Client: The target is a dinitrogenase iron-molybdenum cofactor biosynthesis domain-containing protein from the FCB group.

Target sequence: MENKMEKVLYAVPAIGGKLSPHFGHSENFVIVETENNVITKQYSLDPPEHVPGAYPSFLAGKGVNFVIAGGMGQRAVDIFTQNGITVIIGADSIEPNILVKAHLDNLLETGNNSCDSEHHGHEGDHEHHHHN

Starting nanobody, numbered sequentially along the chain: QVQLQESGGGLVQAGDSLRLSCAASGRIKPNYAMGWFRQAPGKEREFVAASFRGTKYADSVKGRFTISRNNAKNTVYLQMNSLKPEDTAVYYCVAGPYVTIGLKLSESNAKYWGQGTQVTVSS

Predicted starting complex, target first:
Amino acid sequence: MENKMEKVLYAVPAIGGKLSPHFGHSENFVIVETENNVITKQYSLDPPEHVPGAYPSFLAGKGVNFVIAGGMGQRAVDIFTQNGITVIIGADSIEPNILVKAHLDNLLETGNNSCDSEHHGHEGDHEHHHHN
Amino acid sequence: QVQLQESGGGLVQAGDSLRLSCAASGRIKPNYAMGWFRQAPGKEREFVAASFRGTKYADSVKGRFTISRNNAKNTVYLQMNSLKPEDTAVYYCVAGPYVTIGLKLSESNAKYWGQGTQVTVSS
């Protein structure tokens, strides 16, 4: 019976109490701590004084495992993953605890909602091209 | 800290099946995916498959290969069906953080690598 509580930490870049649509426009990080697939704690972190690109190592130092974001530039994604943090992109701008709960339940949809939009976005091969 | 050990490679005929296994010694972080890369002679390493909650496959193996994972045994499997000569490669087990759109486990962010197991598919 050597069950260790597995603590898993999420960071959600936030603005106005909700996930920021763009990573670079967030004002703080909401940290959501989980144990055994249950949310146990939630709090905000003010990032260290402005050091662009330093946030992934700061969050890694806090033990963060996941970042849930709306949009994020590829360089930031690379820096997060280089720091051992998994990045969840394409999430809706809603409350961080709701996003984390959805991820814990394997119900968080990210980037899959437009499965046929581009291929069928032309509504059956219209010839109406508006020139200009 | 963590070591990955592949097994199950070998020489088979085109059309045959083969199952690769990869056992991890030690704890894989709960946010890490496990997966497979391969390197054919004279080519760069390429992504094959990854597993975390969901699965992702390279287009060249989709429908023929299946990745599965046994977390209790700390082991990932690659079932390879309908093998082709172009599947000939050294297959590497990998583990690391990823990005959910695309479930991309890249060479640069894979933290643990196995030593590889040879798969040879003769025509």
């Amino acid at each position: 019976m050597e069950n260790k509580m597995e603590k898993v930490l999420y960071a959600v870049p936030a603005i106005g109490g909700k996930l920021s649509p763009h990573f670079g426009h967030s004002e703080n990080f909401v940290i959501v701590e989980t144990e055994n697939n249950v949310i146990t704690k939630q709090y905000s972190l003010d990032p260290p004084e402005h050091v662009p690109g330093a946030y992934p190592s700061f969050l890694a130092g806090k033990g963060v495992n996941f970042v849930i974001a709306g949009g994020m530039g590829q360089r930031a994604v690379d820096i997060f993953t280089q720091n051992g943090i998994t990045v969840i992109i394409g999430a809706d701008s809603i409350e961080p605890n709701i996003l984390v709960k959805a991820h814990l339940d394997n119900l968080l949809e990210t980037g899959n909602n437009s499965c046929d939009s581009e291929h069928h976005g032309h509504e059956g091969d219209h010839e109406h091209h508006h020139h200009n | 800290q963590v070591q990955l050990q592949e097994s199950g490679g070998g020489l088979v005929q085109a059309g045959d099946s083969l199952r690769l296994s990869c056992a991890a010694s030690g704890r894989i972080k709960p946010n890490y995916a496990m997966g497979w890369f391969r390197q054919a002679p004279g080519k760069e390493r390429e992504f094959v498959a990854a597993s975390f909650r969901g699965t992702k496959y390279a287009d060249s193996v989709k429908g023929r290969f299946t990745i599965s994972r046994n977390n209790a045994k700390n082991t990932v499997y690659l079932q390879m069906n309908s093998l082709k000569p172009e599947d000939t490669a050294v297959y590497y087990c990998v583990a690391g953080p990823y990005v959910t759109i695309g479930l991309k486990l890249s060479e640069s962010n894979a933290k643990y690598w196995g030593q590889g197991t040879q798969v040879t598919v003769s025509s």

Consultant: All the structures and effects here are computational predictions, judged at the interface rather than measured.

Client: The first step is P97Y/I101D/K111Q, all in CDR3. What happens?

Consultant: Pro97 rests against the target's Thr81, Gly84 and Ile85. Ile101 touches its Ile89, and Lys111 hydrogen-bonds to its Gln82 backbone. Together the changes are predicted to weaken binding greatly. No reliable pose emerges, so none can be singled out.

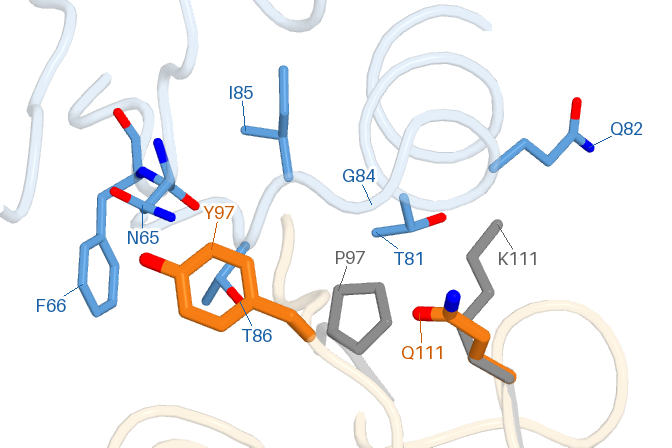
P97Y and K111Q overlaid on the earlier pose near target Thr81, Gln82 and Gly84, with old side chains gray, new ones orange and target residues blue. Here and below, any dashes link polar atoms that lie close in one sampled model; the discussion ignores those that don't recur across predictions.

Client: What about P97T/Y98V/V99L?

Consultant: Following Pro97, Tyr98 lies against target Thr86 and pairs backbones with Val87, while Val99 touches target Val77 and Ile89. This set is expected to hurt. Its placement is uncertain, but it may disturb a stretch of CDR3 that runs along a target strand.

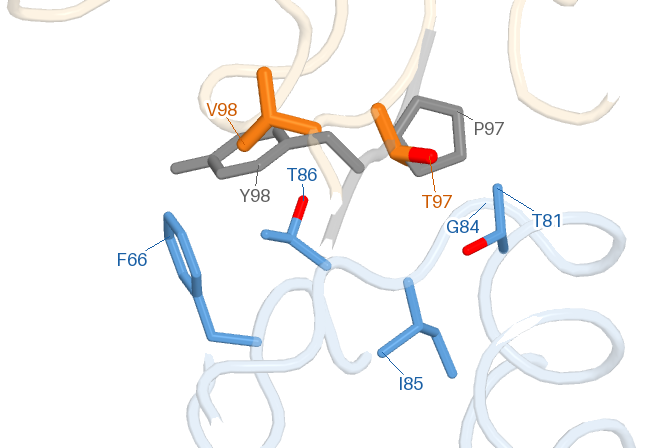
P97T and Y98V beside target Thr81, Gly84, Ile85 and Thr86.

Client: And N31S, in CDR1?

Consultant: Asn31 hydrogen-bonds to the target's Asn65, Gly84 and Thr86, and touches its Phe66. With serine, the modelled interaction gets weaker. The pose is doubtful, though the shorter side chain may miss bonds that matter in this particular design.

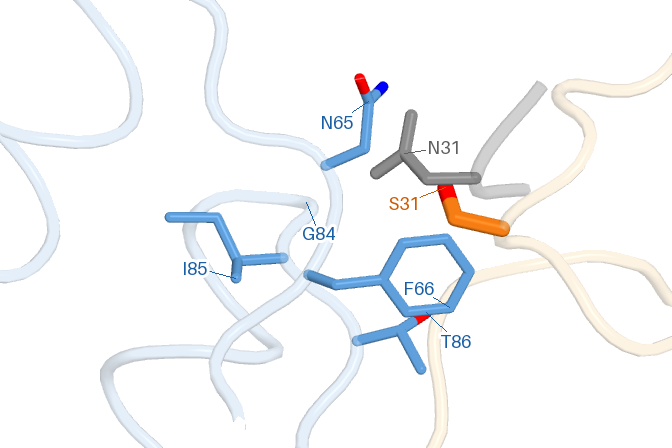
N31S with target Asn65, Phe66, Gly84 and Thr86.

Client: What does I101N do alone?

Consultant: Ile101 makes a nonpolar contact with target Ile89. Replacing it is computed to be favorable, and this becomes the running best. Asn101 only grazes Ile89, but the nanobody shifts, bringing Tyr32 against target Gly84 and Pro97 against target Thr86. The gain may come from that repositioning.

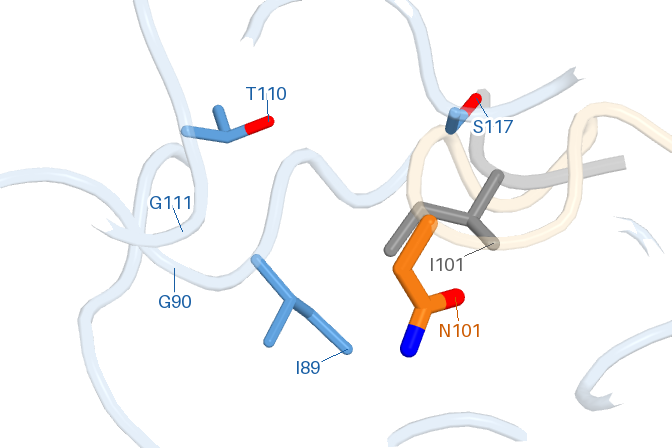
I101N near target Ile89, Gly90, Thr110 and Gly111.

Client: From there, K111F?

Consultant: Lys111 donates a hydrogen bond to the backbone of target Gln82. The change is predicted to diminish binding. Phenylalanine lies against target Gln82 and Gly84 but cannot make that bond, and Pro97 loses target Thr86. Nonpolar contact seems a poor substitute here.

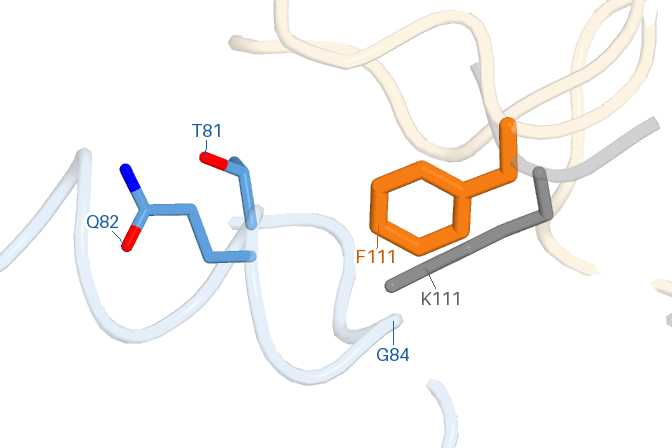
K111F beside target Thr81, Gln82 and Gly84.

Client: How does F52W/Y98F/N109S fare?

Consultant: Phe52, in CDR2, touches target Phe66. Tyr98 lies along target Thr86 and Val87, and Asn109, in CDR3, meets target Thr81. The modelled interaction gets much stronger, and all three changes join the running best.

Trp52 spans target Phe66 and His103, Phe98 adds a backbone hydrogen bond to target Thr86, and Ser109 stays against Thr81. The pose shifts, giving Thr100 another bond to the target's Val87 backbone, while Tyr32 and Val99 slip from target Gly84 and Val77. A broader ring and better strand pairing may both contribute, but their shares are unknown.

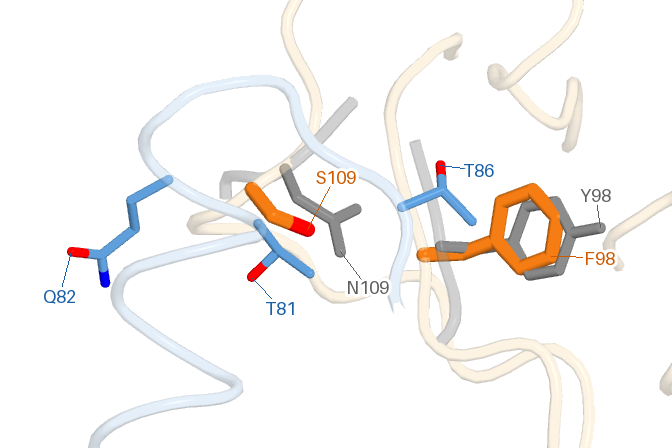
Y98F and N109S with target Thr81, Gln82 and Thr86.

Client: Suppose N31S is made on this design.

Consultant: Asn31 still bonds to target Asn65, Gly84 and Thr86. This time predicted binding is essentially unchanged, and the running best keeps asparagine. Serine gives up the side-chain bonds but retains a backbone bond to Thr86 and contact with target Asn65 and Phe66. Perhaps the rest of the interface now compensates.

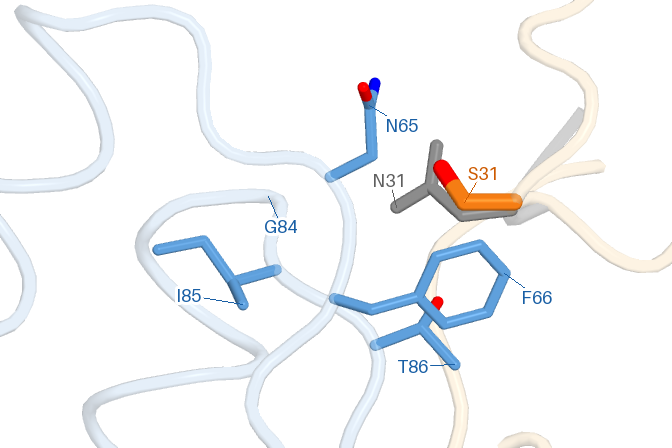
N31S among target Asn65, Phe66, Gly84 and Thr86.

Client: What about N101Y?

Consultant: In the running best, Asn101 touches target Ile89 and hydrogen-bonds to the backbones of target Ile89 and Gly111. Tyrosine is computed to be unfavorable. It merely brushes the target's Gly111, Asn112 and His120, probably because the ring cannot sit where the compact amide does.

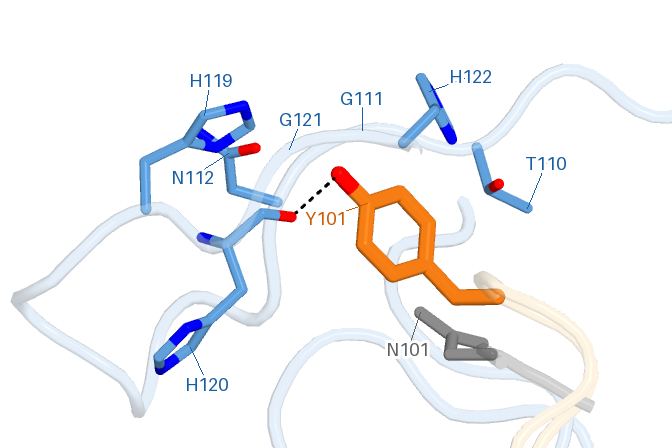
N101Y near target Gly111, Asn112 and His120.

Client: And N101W?

Consultant: This replaces the same asparagine, with its bonds to the target backbone. It is predicted to weaken binding. Tryptophan also leaves target Ile89, making only faint contact with Gly111, Asn112 and Asn113. Both large rings seem to trade well-placed hydrogen bonds for very little.

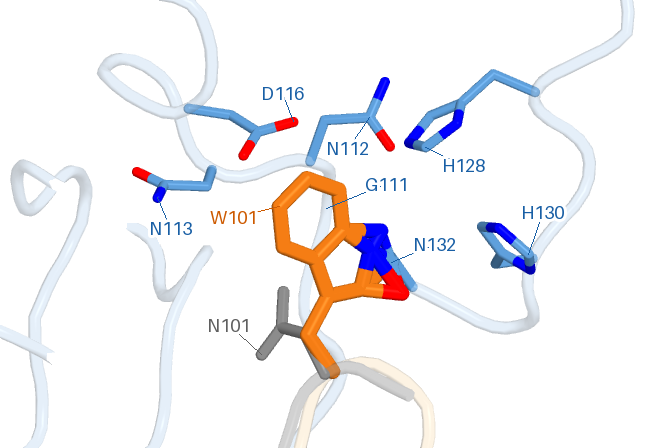
N101W near target Gly111, Asn112 and Asn113.

Client: Next is Y32S/R53E/P97F, spanning all three CDRs.

Consultant: Tyr32 skims target Gly84. Arg53 hydrogen-bonds to the target's His103 backbone and Asn106, and Pro97 nestles against its Thr81 and Gly84 through Thr86. The combination is expected to hurt badly, and it yields no trustworthy pose. Glutamate cannot donate arginine's bonds, but the other changes could matter as much.

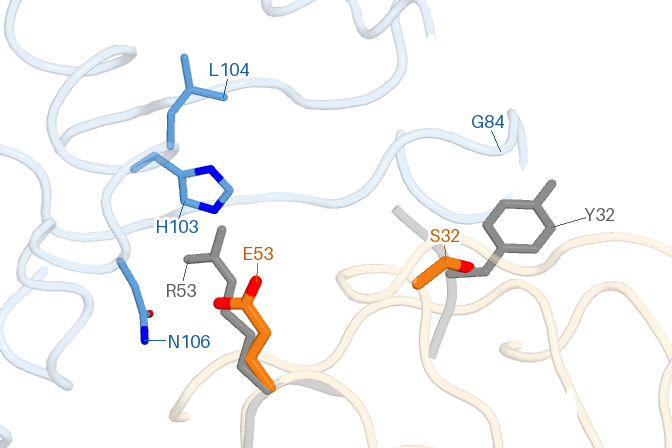
R53E and Y32S overlaid on the earlier pose, with target Gly84, His103 and Asn106.

Client: What of R27L/R53Y/F98L?

Consultant: Arg27, in CDR1, forms a salt bridge with target Glu6. Arg53 holds target His103 and Asn106, and Phe98 follows target Thr86 and Val87. The modelled interaction gets far weaker. With the docking uncertain, removing both arginines' polar contacts is only a possible explanation.

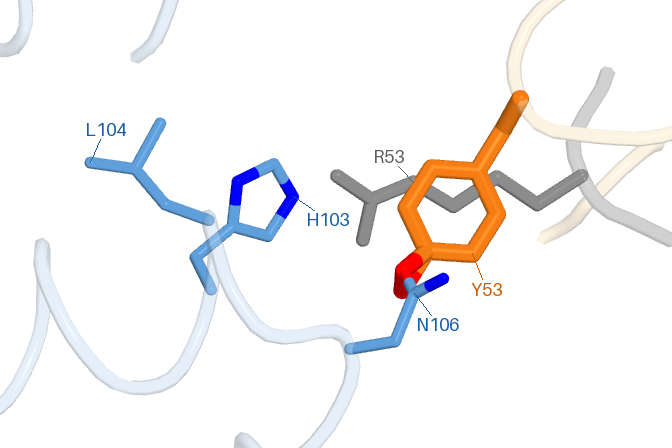
R53Y beside target His103, Leu104 and Asn106.

Client: How about F98Y/V99T/S109L?

Consultant: Phe98 pairs backbones with target Val87, Val99 touches target Ile89, and Ser109 meets target Thr81. This is computed to be highly unfavorable. Leu109 reaches target Asp78, Thr81 and Gln82, but Thr99 has only glancing contact with target Val77 and Thr81. Both Tyr98 and Thr100 lose their backbone pairing with Val87, and Arg53 and Pro97 loosen too. The changes together probably pull CDR3 off the strand.

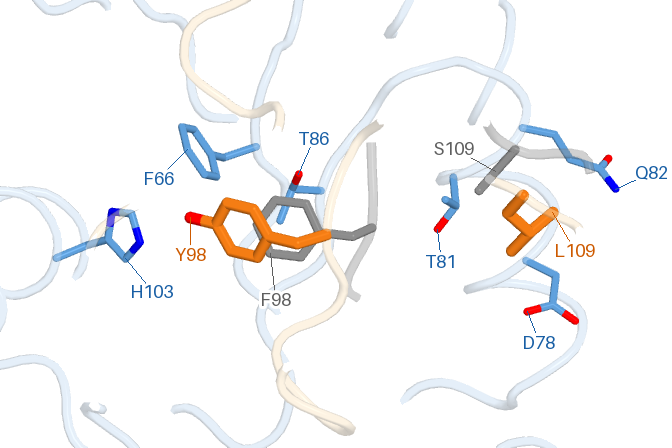
F98Y and S109L with target Asp78, Thr81, Gln82 and Thr86.

Client: What does N31I do?

Consultant: Asn31 sits among the polar groups of target Asn65, Gly84 and Thr86. Isoleucine is predicted to diminish binding sharply, and no dependable pose is found. Since serine is tolerated in this design, lost bonds alone seem insufficient to explain it. A branched, nonpolar side chain may crowd the site.

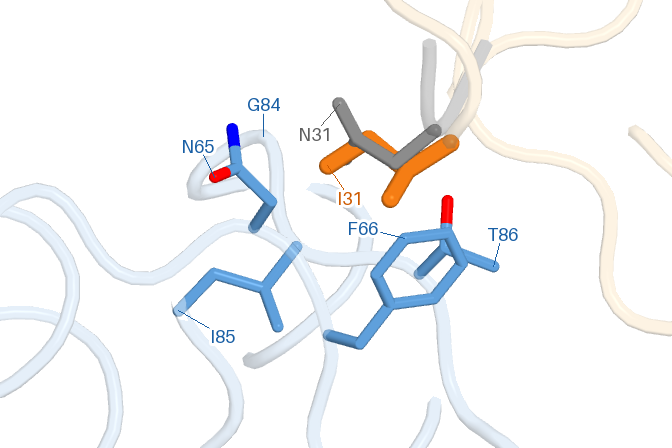
N31I overlaid on the earlier pose, with target Asn65, Phe66, Gly84 and Thr86.

Client: And S109D?

Consultant: Ser109 touches Thr81 on a target helix. The change is expected neither to help nor to hurt, so serine stays. Aspartate keeps the contact and adds a hydrogen bond to Thr81, whose benefit may be offset by the cost of drawing a charge away from water.

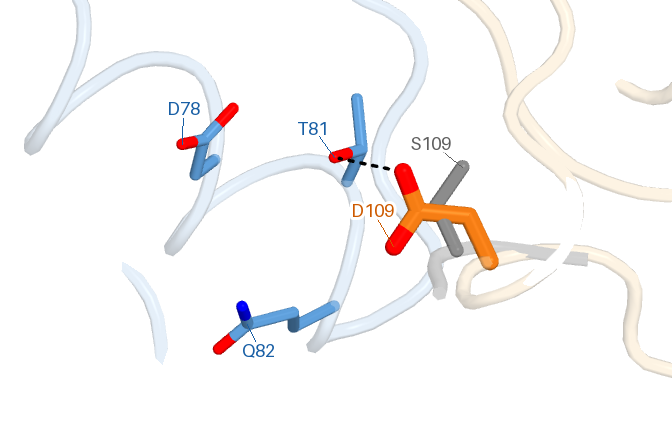
S109D beside target Asp78, Thr81 and Gln82.

Client: What happens with R53L?

Consultant: Arg53 bonds to the target's His103 backbone and Asn106. Leucine is expected to hurt a great deal. It still touches Asn106 but makes neither bond. Because this change comes alone, it is good evidence that the site favors a long hydrogen-bond donor.

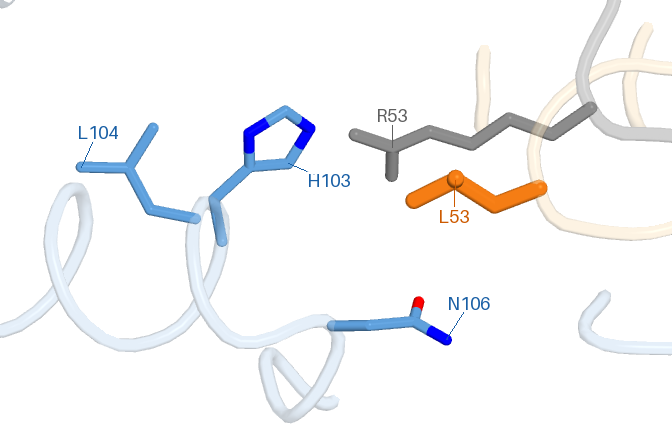
R53L with target His103, Leu104 and Asn106.

Client: What about T100Q, in CDR3?

Consultant: Thr100 touches target Ile88 and bonds to the target's Val87 backbone through both its own backbone and its side chain. Glutamine is predicted to boost binding and enters the running best. It keeps the backbone pairing and the Ile88 contact, and its longer side chain hydrogen-bonds to target His103. That apparently outweighs losing threonine's side-chain bond, Trp52's contact with His103 and Val99's with target Ile89.

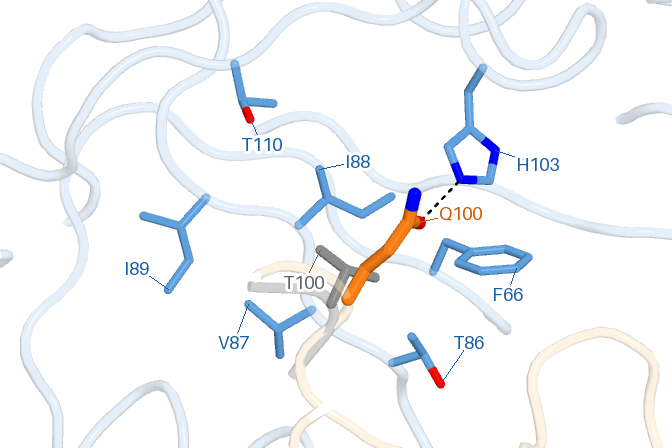
T100Q with target Val87, Ile88 and His103.

Client: And R53F/F98Y/N101V?

Consultant: Arg53 bonds to target His103 and Asn106, Phe98 lies along target Thr86 and Val87, and Asn101 bonds to the target's Ile89 backbone. The set is predicted to weaken binding greatly. Phe53 touches target Phe66, His103 and Asn106 without hydrogen bonds, Tyr98 keeps its predecessor's contacts, and Val101 moves to target Asn112. As the pose shifts, Trp52 loses Phe66, although Tyr32 meets target Gly84 and Gln100 pairs backbones with Ile89. Losing the polar anchors at 53 and 101 is a plausible cause.

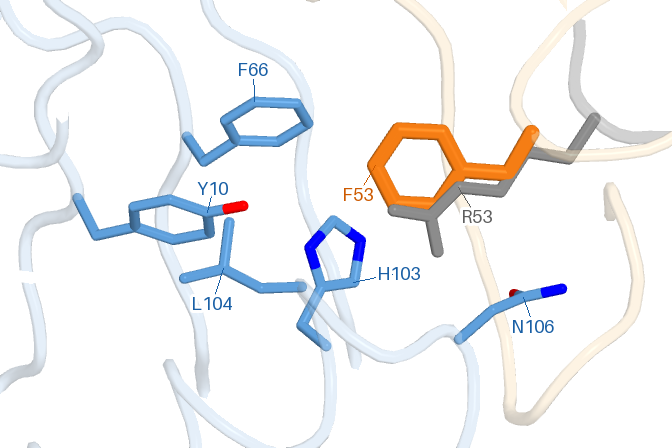
R53F beside target Phe66, His103 and Asn106.

Client: Which design is best overall?

Consultant: The one carrying F52W/Y98F/T100Q/I101N/N109S. It is predicted to bind far more strongly than the start, and its interface is modelled with confidence.

Final sequence: QVQLQESGGGLVQAGDSLRLSCAASGRIKPNYAMGWFRQAPGKEREFVAASWRGTKYADSVKGRFTISRNNAKNTVYLQMNSLKPEDTAVYYCVAGPFVQNGLKLSESSAKYWGQGTQVTVSS

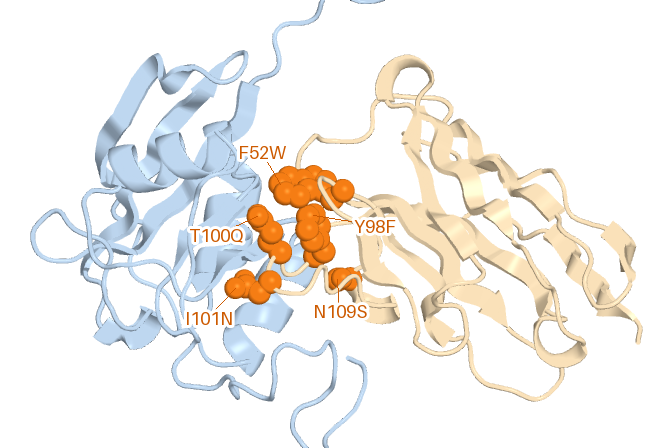
The whole final complex, with the target pale blue, the nanobody pale orange and side chains that differ from the start as orange spheres.

Client: So what does this target want from a binder?

Consultant: The predictions favor a CDR3 laid along the target strand from Thr86 to Ile89, with the backbones of binder positions 98 and 100 pairing with Val87. They favor glutamine at 100, long enough to reach target His103, and a compact amide at 101 for the Ile89 backbone. Pro97 and Phe98 fit this arrangement, though neither is tested alone.

Around that core, they favor arginine at binder position 53 to bond with target His103 and Asn106, and a small polar residue at 31 beside target Asn65 and Thr86, with asparagine safer than serine. An aromatic ring at 52 covers target Phe66, and either serine or aspartate at 109 suits target Thr81.

The things to avoid are nonpolar replacements at binder positions 31, 53 and 111, large rings at 101, and combinations that disrupt CDR3's backbone pairing with the target strand.